Engineer: The target is a chemotaxis phosphatase CheX-like domain-containing protein from Sporomusaceae.

Target sequence: MELQKELFLQKCLAESVSDVFSTMVGVELCPVQEKAAAPKGYKSEITGVMMILSTHNALLSIALSKKNAAMIVSFMTGIASVELADEELYDGVAELVNMIAGRAKALLAGTDYHYQITPPLTIVGENHFILYKKNVSQLSMEFEAGEIKLHLDLTYL

Starting binder: GKIDLDNPSHEIVELKPGQPVTTIDLKTRLKKSDPRFKAQVEEYKELIKSGEILFAGENLEKPVVVNFPNGSKIIYKLLKQ

Computed backbone of the complex, before any changes:
Amino acid sequence: MELQKELFLQKCLAESVSDVFSTMVGVELCPVQEKAAAPKGYKSEITGVMMILSTHNALLSIALSKKNAAMIVSFMTGIASVELADEELYDGVAELVNMIAGRAKALLAGTDYHYQITPPLTIVGENHFILYKKNVSQLSMEFEAGEIKLHLDLTYL
Amino acid sequence: GKIDLDNPSHEIVELKPGQPVTTIDLKTRLKKSDPRFKAQVEEYKELIKSGEILFAGENLEKPVVVNFPNGSKIIYKLLKQ
């Protein structure tokens, strides 16, 4: 992947995450510079996933702890986190992915990096992760605001 | 343990599609009867069968569940290598 394309996509995705969180959650989620990121195959409890359709298809994944997911979805829906049913939680995480991908799509409109989105889905499991065959090209980003942490991957298939 | 994609030792168990499609905003964009949901499930199943992706977990007694917007699920049971 070209370095300029990677940096431009990183910028657009970071701006999208910031916009979605400031608008829907009321916090400013900032990129993390640390190399203390999780080991290869970031472990998660709830991961929102979307297939991105372009010249080369990619998988956008957003990994969250269950605690963080409940808090985020609670802000998005107005339902107290202790009152969220599992399906409301899972649907909320899928919608978070949808909003992030959609805002980034708008930032990329009219460029060579434009794409189409598909319906998101949610992966649930204790300490789960996504493994990819072979040397896939992957863009990884970490974000935080206080106790909220979010891991984002864009993996070209 | 890590799963070796070149020698997979997992079982995919597909549950019947659930009756309710529970999505917050996804329902307003796609109907549960939309053929794209069925095609989406099949696309992910093909990626898994070809070894392009694998959704895995470390707890052998607890499966990893992929939840689709139409209520369909793909359930992974992590097999010991």

Analyst: All structures and binding changes here are computed predictions, not laboratory measurements.

Engineer: What do E43->Q and V65->F do to the binder?

Analyst: Helix residue E43 grazes target M51, while strand residue V65 pairs backbones with target V124. Predicted binding is stronger, so this mutant becomes the working design. The binder shifts, and F65 keeps the backbone bond while resting against target Y90 and V124. The ring may bury more surface, though Q43, still grazing M51, could contribute.

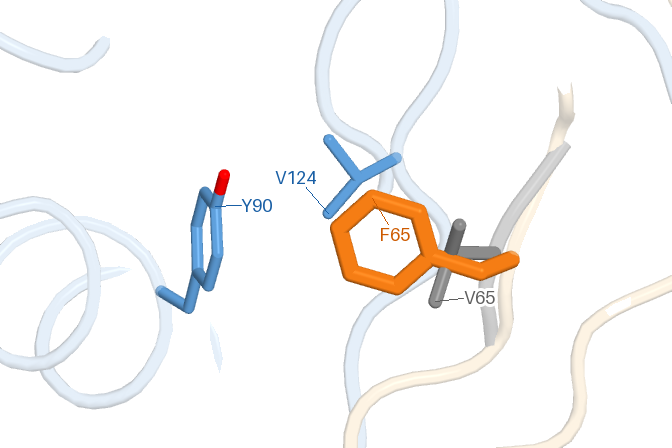
V65->F beside target Y90 and V124, with the old side chain gray, the new one orange and target residues blue. Dashes in these pictures mark polar contacts in a single prediction; a bond that most other predictions lack is treated as absent in the text.

Engineer: And R29->S with N70->D, both in loops?

Analyst: R29 forms a salt bridge with target E95, and N70 has no lasting contact. Predicted affinity is much higher, and both substitutions are kept. Neither new residue holds the target steadily, but the binder moves and its Y44 hydrogen-bonds to the backbone of target M51. The benefit may be indirect.

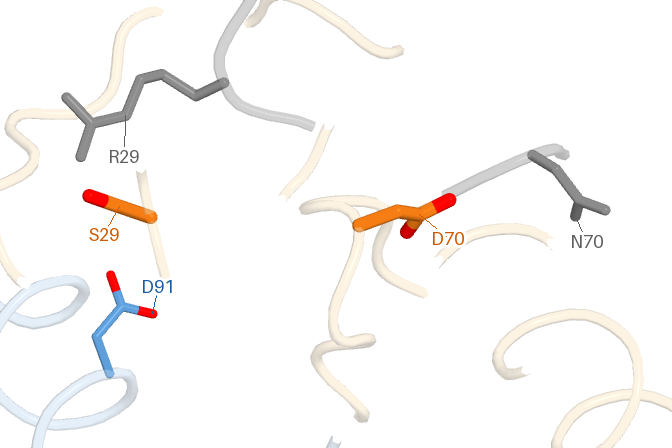
R29->S and N70->D with target D91, the old binder overlaid on the new pose.

Engineer: What about I24->L with G51->Q?

Analyst: Strand residue I24 lies against target E88, and loop residue G51 brushes target K133. The mutant comes out far behind in the prediction. In a shifted pose, L24 loses its contact and Q51 reaches target L157. Either substitution could be responsible.

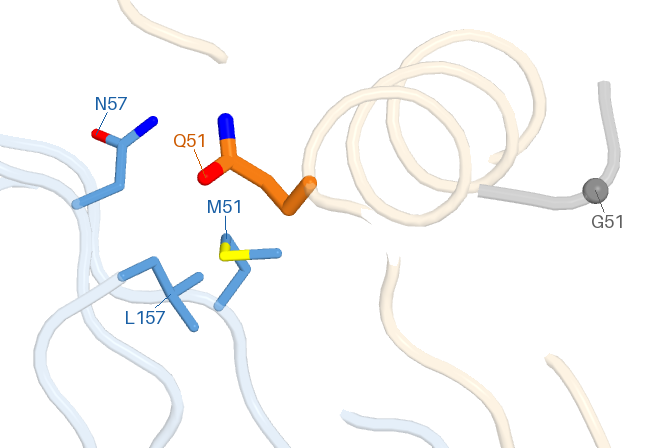
G51->Q with target M51, N57 and L157, the old binder overlaid on the new pose.

Engineer: Suppose only that glycine near target K133 changes, as G51->Y?

Analyst: Predicted binding is much weaker. Y51 hydrogen-bonds to target N57 and touches target L157, but the binder shifts again. Both replacements add bulk, suggesting that this loop needs glycine's small size or backbone freedom.

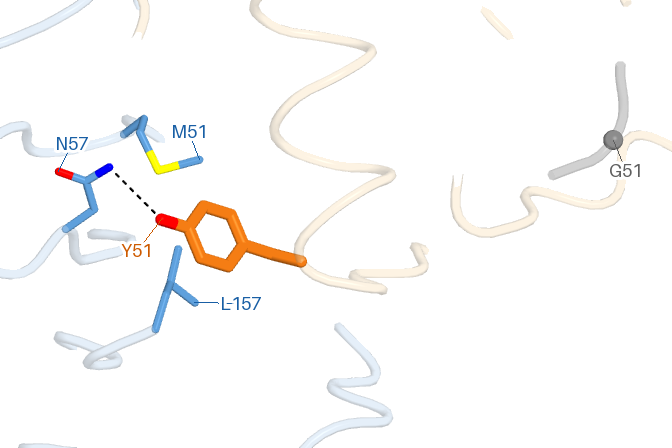
G51->Y with target M51, N57 and L157, the old binder overlaid on the new pose.

Engineer: How do A56->V and E58->L fare?

Analyst: Strand residue A56 pairs backbones with target F129. Loop residue E58 touches target N127, close to the like charge of target E126. The pair is predicted to impair binding severely. Yet V56 adds contact with target L131, and L58 removes the repulsion and bonds to N127's backbone. These contacts don't explain the loss.

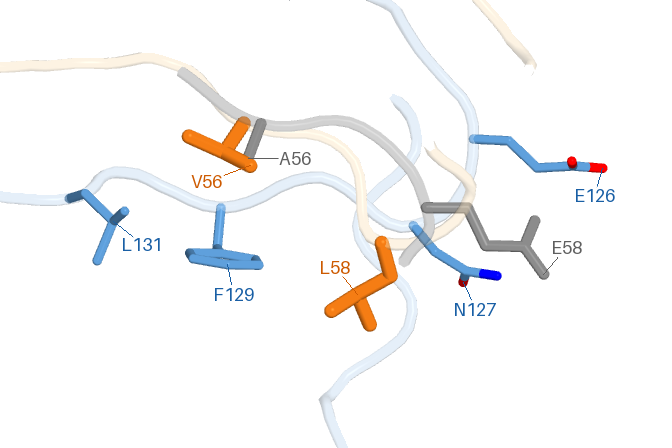
A56->V and E58->L beside target E126, N127, F129 and L131.

Engineer: What happens with I24->V and P69->S?

Analyst: I24 touches target E88, and loop residue P69 sits against target P119, P120 and L121. Predicted affinity is far lower. V24 loses its contact and S69 only skims the two prolines, though binder K31 gains a salt bridge to target D91. Lost nonpolar packing is a plausible cause.

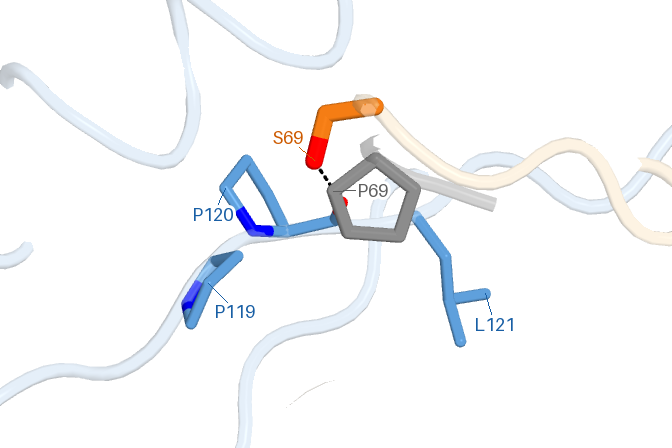
P69->S beside target P119, P120 and L121.

Engineer: And F37->Y with E52->Q?

Analyst: Helix residue F37 rests on target P119, while loop residue E52 forms a salt bridge with target K133. This is predicted to be very harmful. The binder cannot be placed reliably, so its new contacts are unknown. Removing the charge or adding a hydroxyl at a nonpolar contact might be costly.

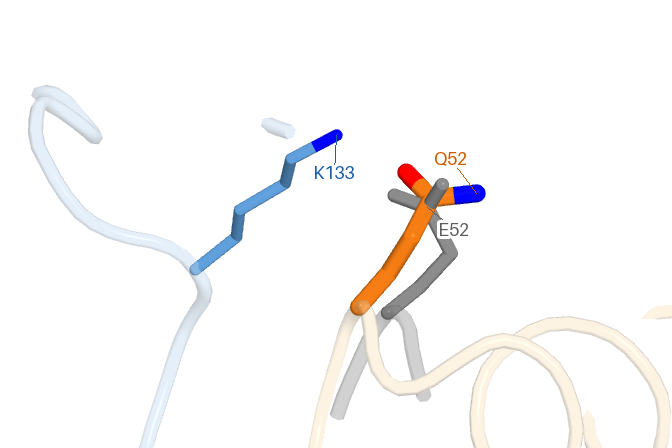
E52->Q with target K133.

Engineer: What does L60->G do alone?

Analyst: L60, in a loop, leans on target F129. The mutant falls far behind in the prediction, with no trustworthy binding arrangement. Glycine probably removes useful hydrophobic contact and loosens the loop.

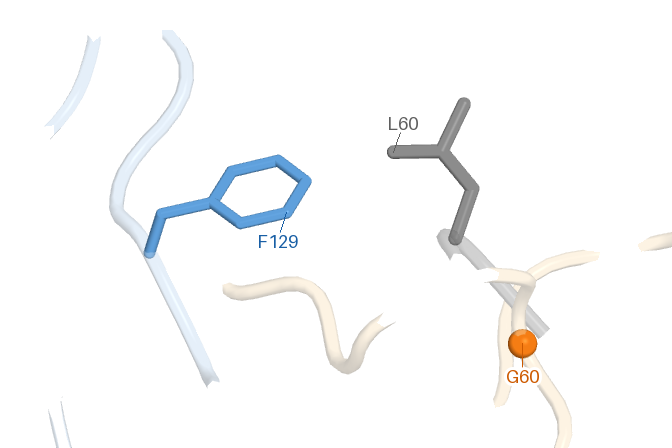
L60->G with target F129.

Engineer: How about I24->Y with I53->V?

Analyst: I24 contacts target E88, and loop residue I53 meets target L59 and Y132. Predicted binding is much weaker. Y24 touches target E87 instead, while the smaller V53 keeps both partners. All three replacements of I24 lose the E88 contact, hinting that isoleucine fits this pose, but none comes alone.

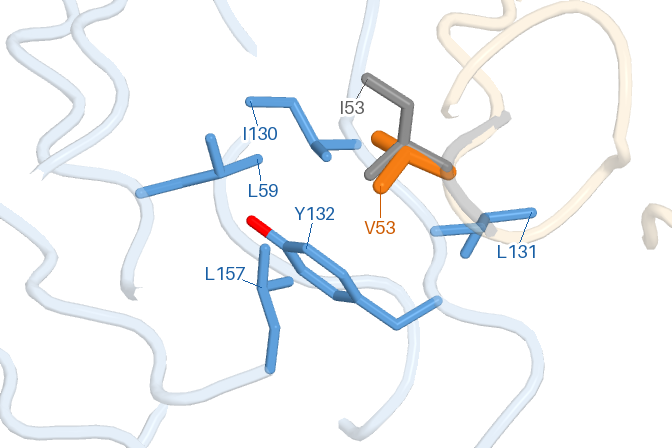
I53->V among target L59, I130, L131, Y132 and L157.

Engineer: And T22->F?

Analyst: T22 sits on the same strand as I24, without a stable target contact. The substitution is predicted to improve binding greatly and joins the working design. F22 lies against target E126 and H128, probably because its ring spans a gap that threonine cannot. The pose shifts too: binder N7 meets target K134 and binder P8 meets target L131 and Y132, while binder F37 leaves target P119.

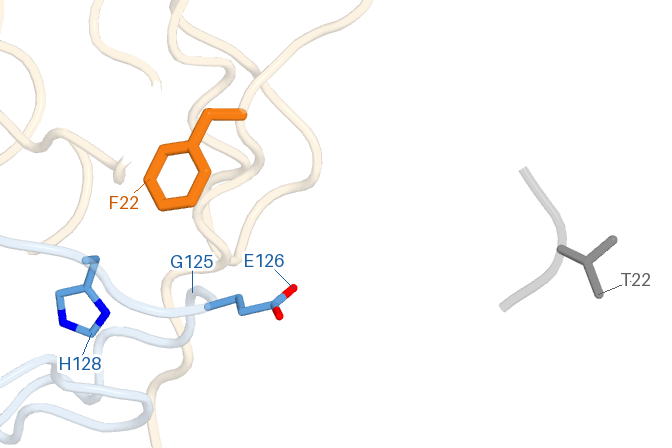
T22->F with target G125, E126 and H128, the old binder overlaid on the new pose.

Engineer: From there, what about K27->Y and E52->D?

Analyst: Strand residue K27 now touches target Y90 and pairs backbones with target T122, and E52 lies against target K133. Predicted affinity is much lower. D52 gains a backbone bond to K133, but Y27 loses both contacts. Disrupted strand pairing may matter, although the two effects can't be separated.

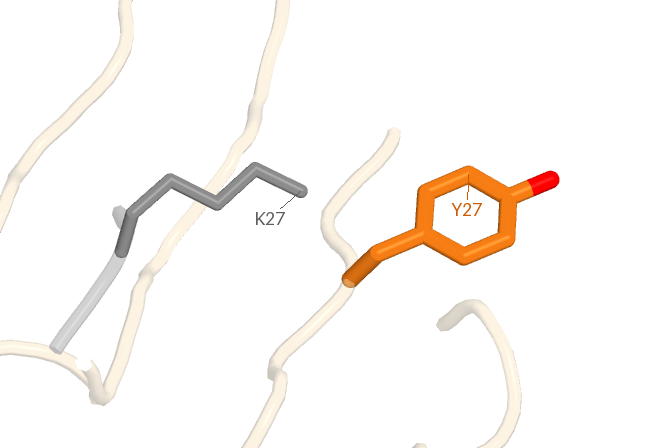
K27->Y, the old binder overlaid on the new pose, with no target residue near enough to draw.

Engineer: What comes of L5->I with L26->A?

Analyst: Loop residue L5 touches target L131, and strand residue L26 covers target L121 and I123. The pair is predicted to be very harmful. The binder shifts, with I5 only grazing target Y132 and K133, and A26 grazing target E95. Alanine is probably too short for that hydrophobic patch, and isoleucine's different branching may add to the cost.

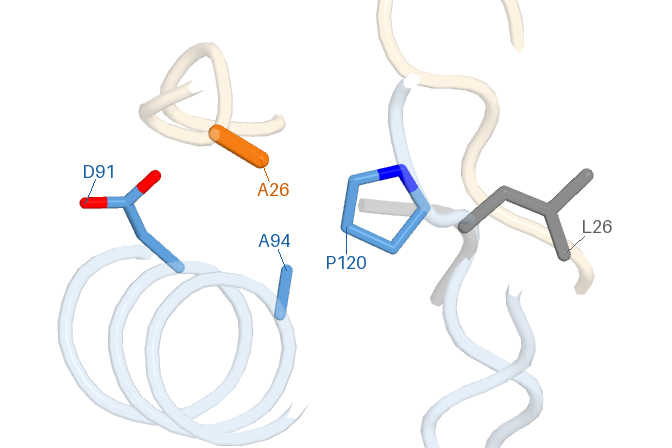
L26->A with target D91, A94 and P120, the old binder overlaid on the new pose.

Engineer: And D6->Q with F22->H?

Analyst: Loop residue D6 lightly contacts target K40 and K134, while F22 rests on target E126 and H128. This mutant comes out far behind in the prediction. It adopts a different pose, where neither new residue keeps a steady contact. Losing a negative charge near lysines, or making the ring more polar, could explain it.

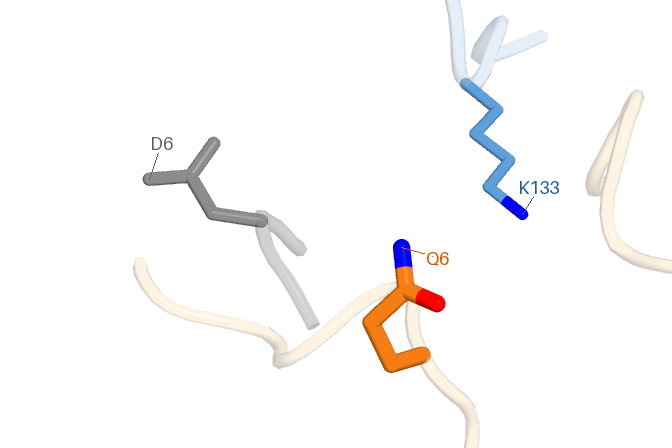
D6->Q with target K133, the old binder overlaid on the new pose.

Engineer: What about F22->Y with E52->R?

Analyst: F22 has those same partners, and E52 touches target K133. Predicted binding is far weaker. Y22 loses its contacts, and R52 merely brushes target L131, Y132, K133 and L157. A more polar ring may again fit poorly, and arginine may repel the lysine.

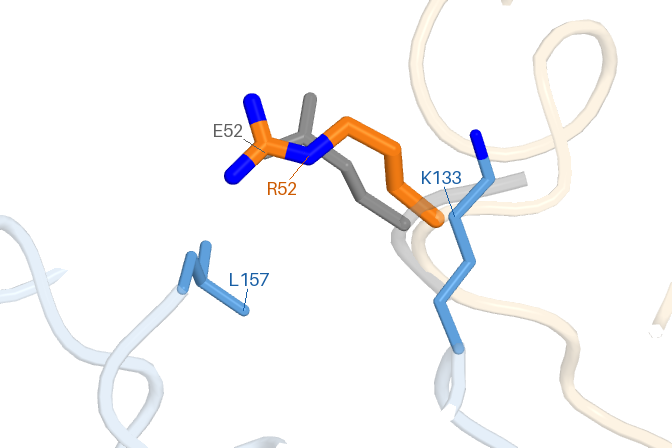
E52->R beside target K133 and L157.

Engineer: How do P8->Y and F55->L turn out?

Analyst: Loop residue P8 meets target L131 and Y132, and strand residue F55 covers target I123 and I130. Predicted affinity is much lower. L55 keeps both partners, but Y8 disengages, and in the shifted pose binder F22 loses its contacts. Proline's rigidity may help seat the binder, though leucine's smaller surface could also count.

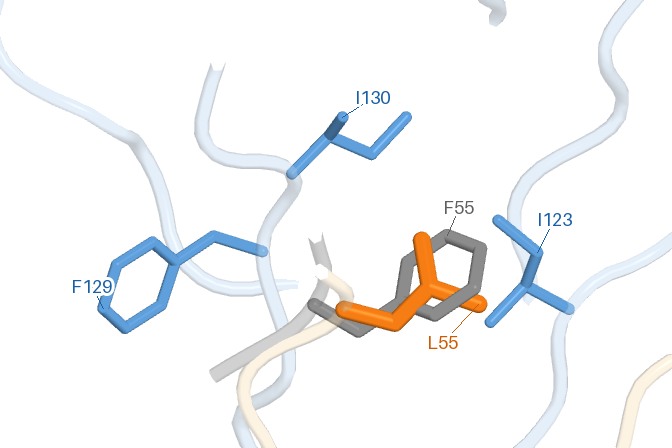
F55->L beside target I123, F129 and I130.

Engineer: And L54->R with A56->V?

Analyst: These strand residues pair backbones with target L131 and F129 respectively, and A56 also touches L131. Together the substitutions are predicted to impair binding greatly. Both backbone bonds survive and V56 touches both target residues, but the overall pose changes. The local contacts offer no clear reason, although both mutants containing V56 fare poorly, hinting at limited room.

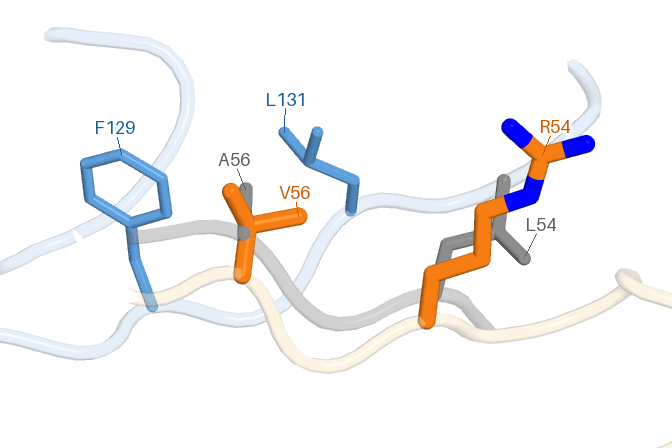
L54->R and A56->V beside target F129 and L131.

Engineer: Which design is best overall?

Analyst: The one carrying T22->F, R29->S, E43->Q, V65->F and N70->D. Its predicted binding is far stronger than the starting binder's, and its interface is modelled with confidence.

Final binder: GKIDLDNPSHEIVELKPGQPVFTIDLKTSLKKSDPRFKAQVEQYKELIKSGEILFAGENLEKPVFVNFPDGSKIIYKLLKQ

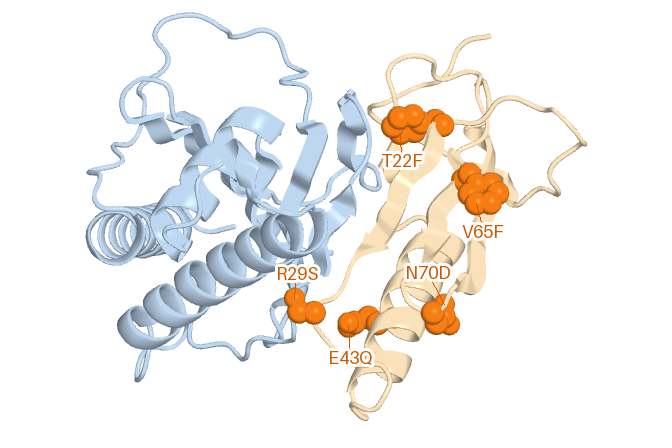
The final complex, with the target pale blue, the binder pale orange and side chains that differ from the start as orange spheres.

Engineer: So what does this target want from a binder?

Analyst: The predictions favor backbone pairing along two stretches: binder D25 and K27 with target V124 and T122, and binder L54 and A56 with target L131 and F129. Around these they favor hydrophobic side chains, with binder I24, L26, Y44 and F55 covering target L121, I123 and I130 between them, and binder L5, P8 and I53 around target L131 and Y132. At the edges, binder S29 hydrogen-bonds to target D91, and the acidic binder residues E52 and E58 meet target K133 and K43.

Single substitutions give the clearest evidence, favoring phenylalanine at binder position 22 and, in an earlier pose, glycine at 51 and leucine at 60. The paired ones argue more tentatively against polar rings at 22, a short side chain at 26, replacing glutamate at 52 and extra bulk at 56. Added contacts alone don't ensure stronger predicted binding, because one side chain can reposition the whole binder.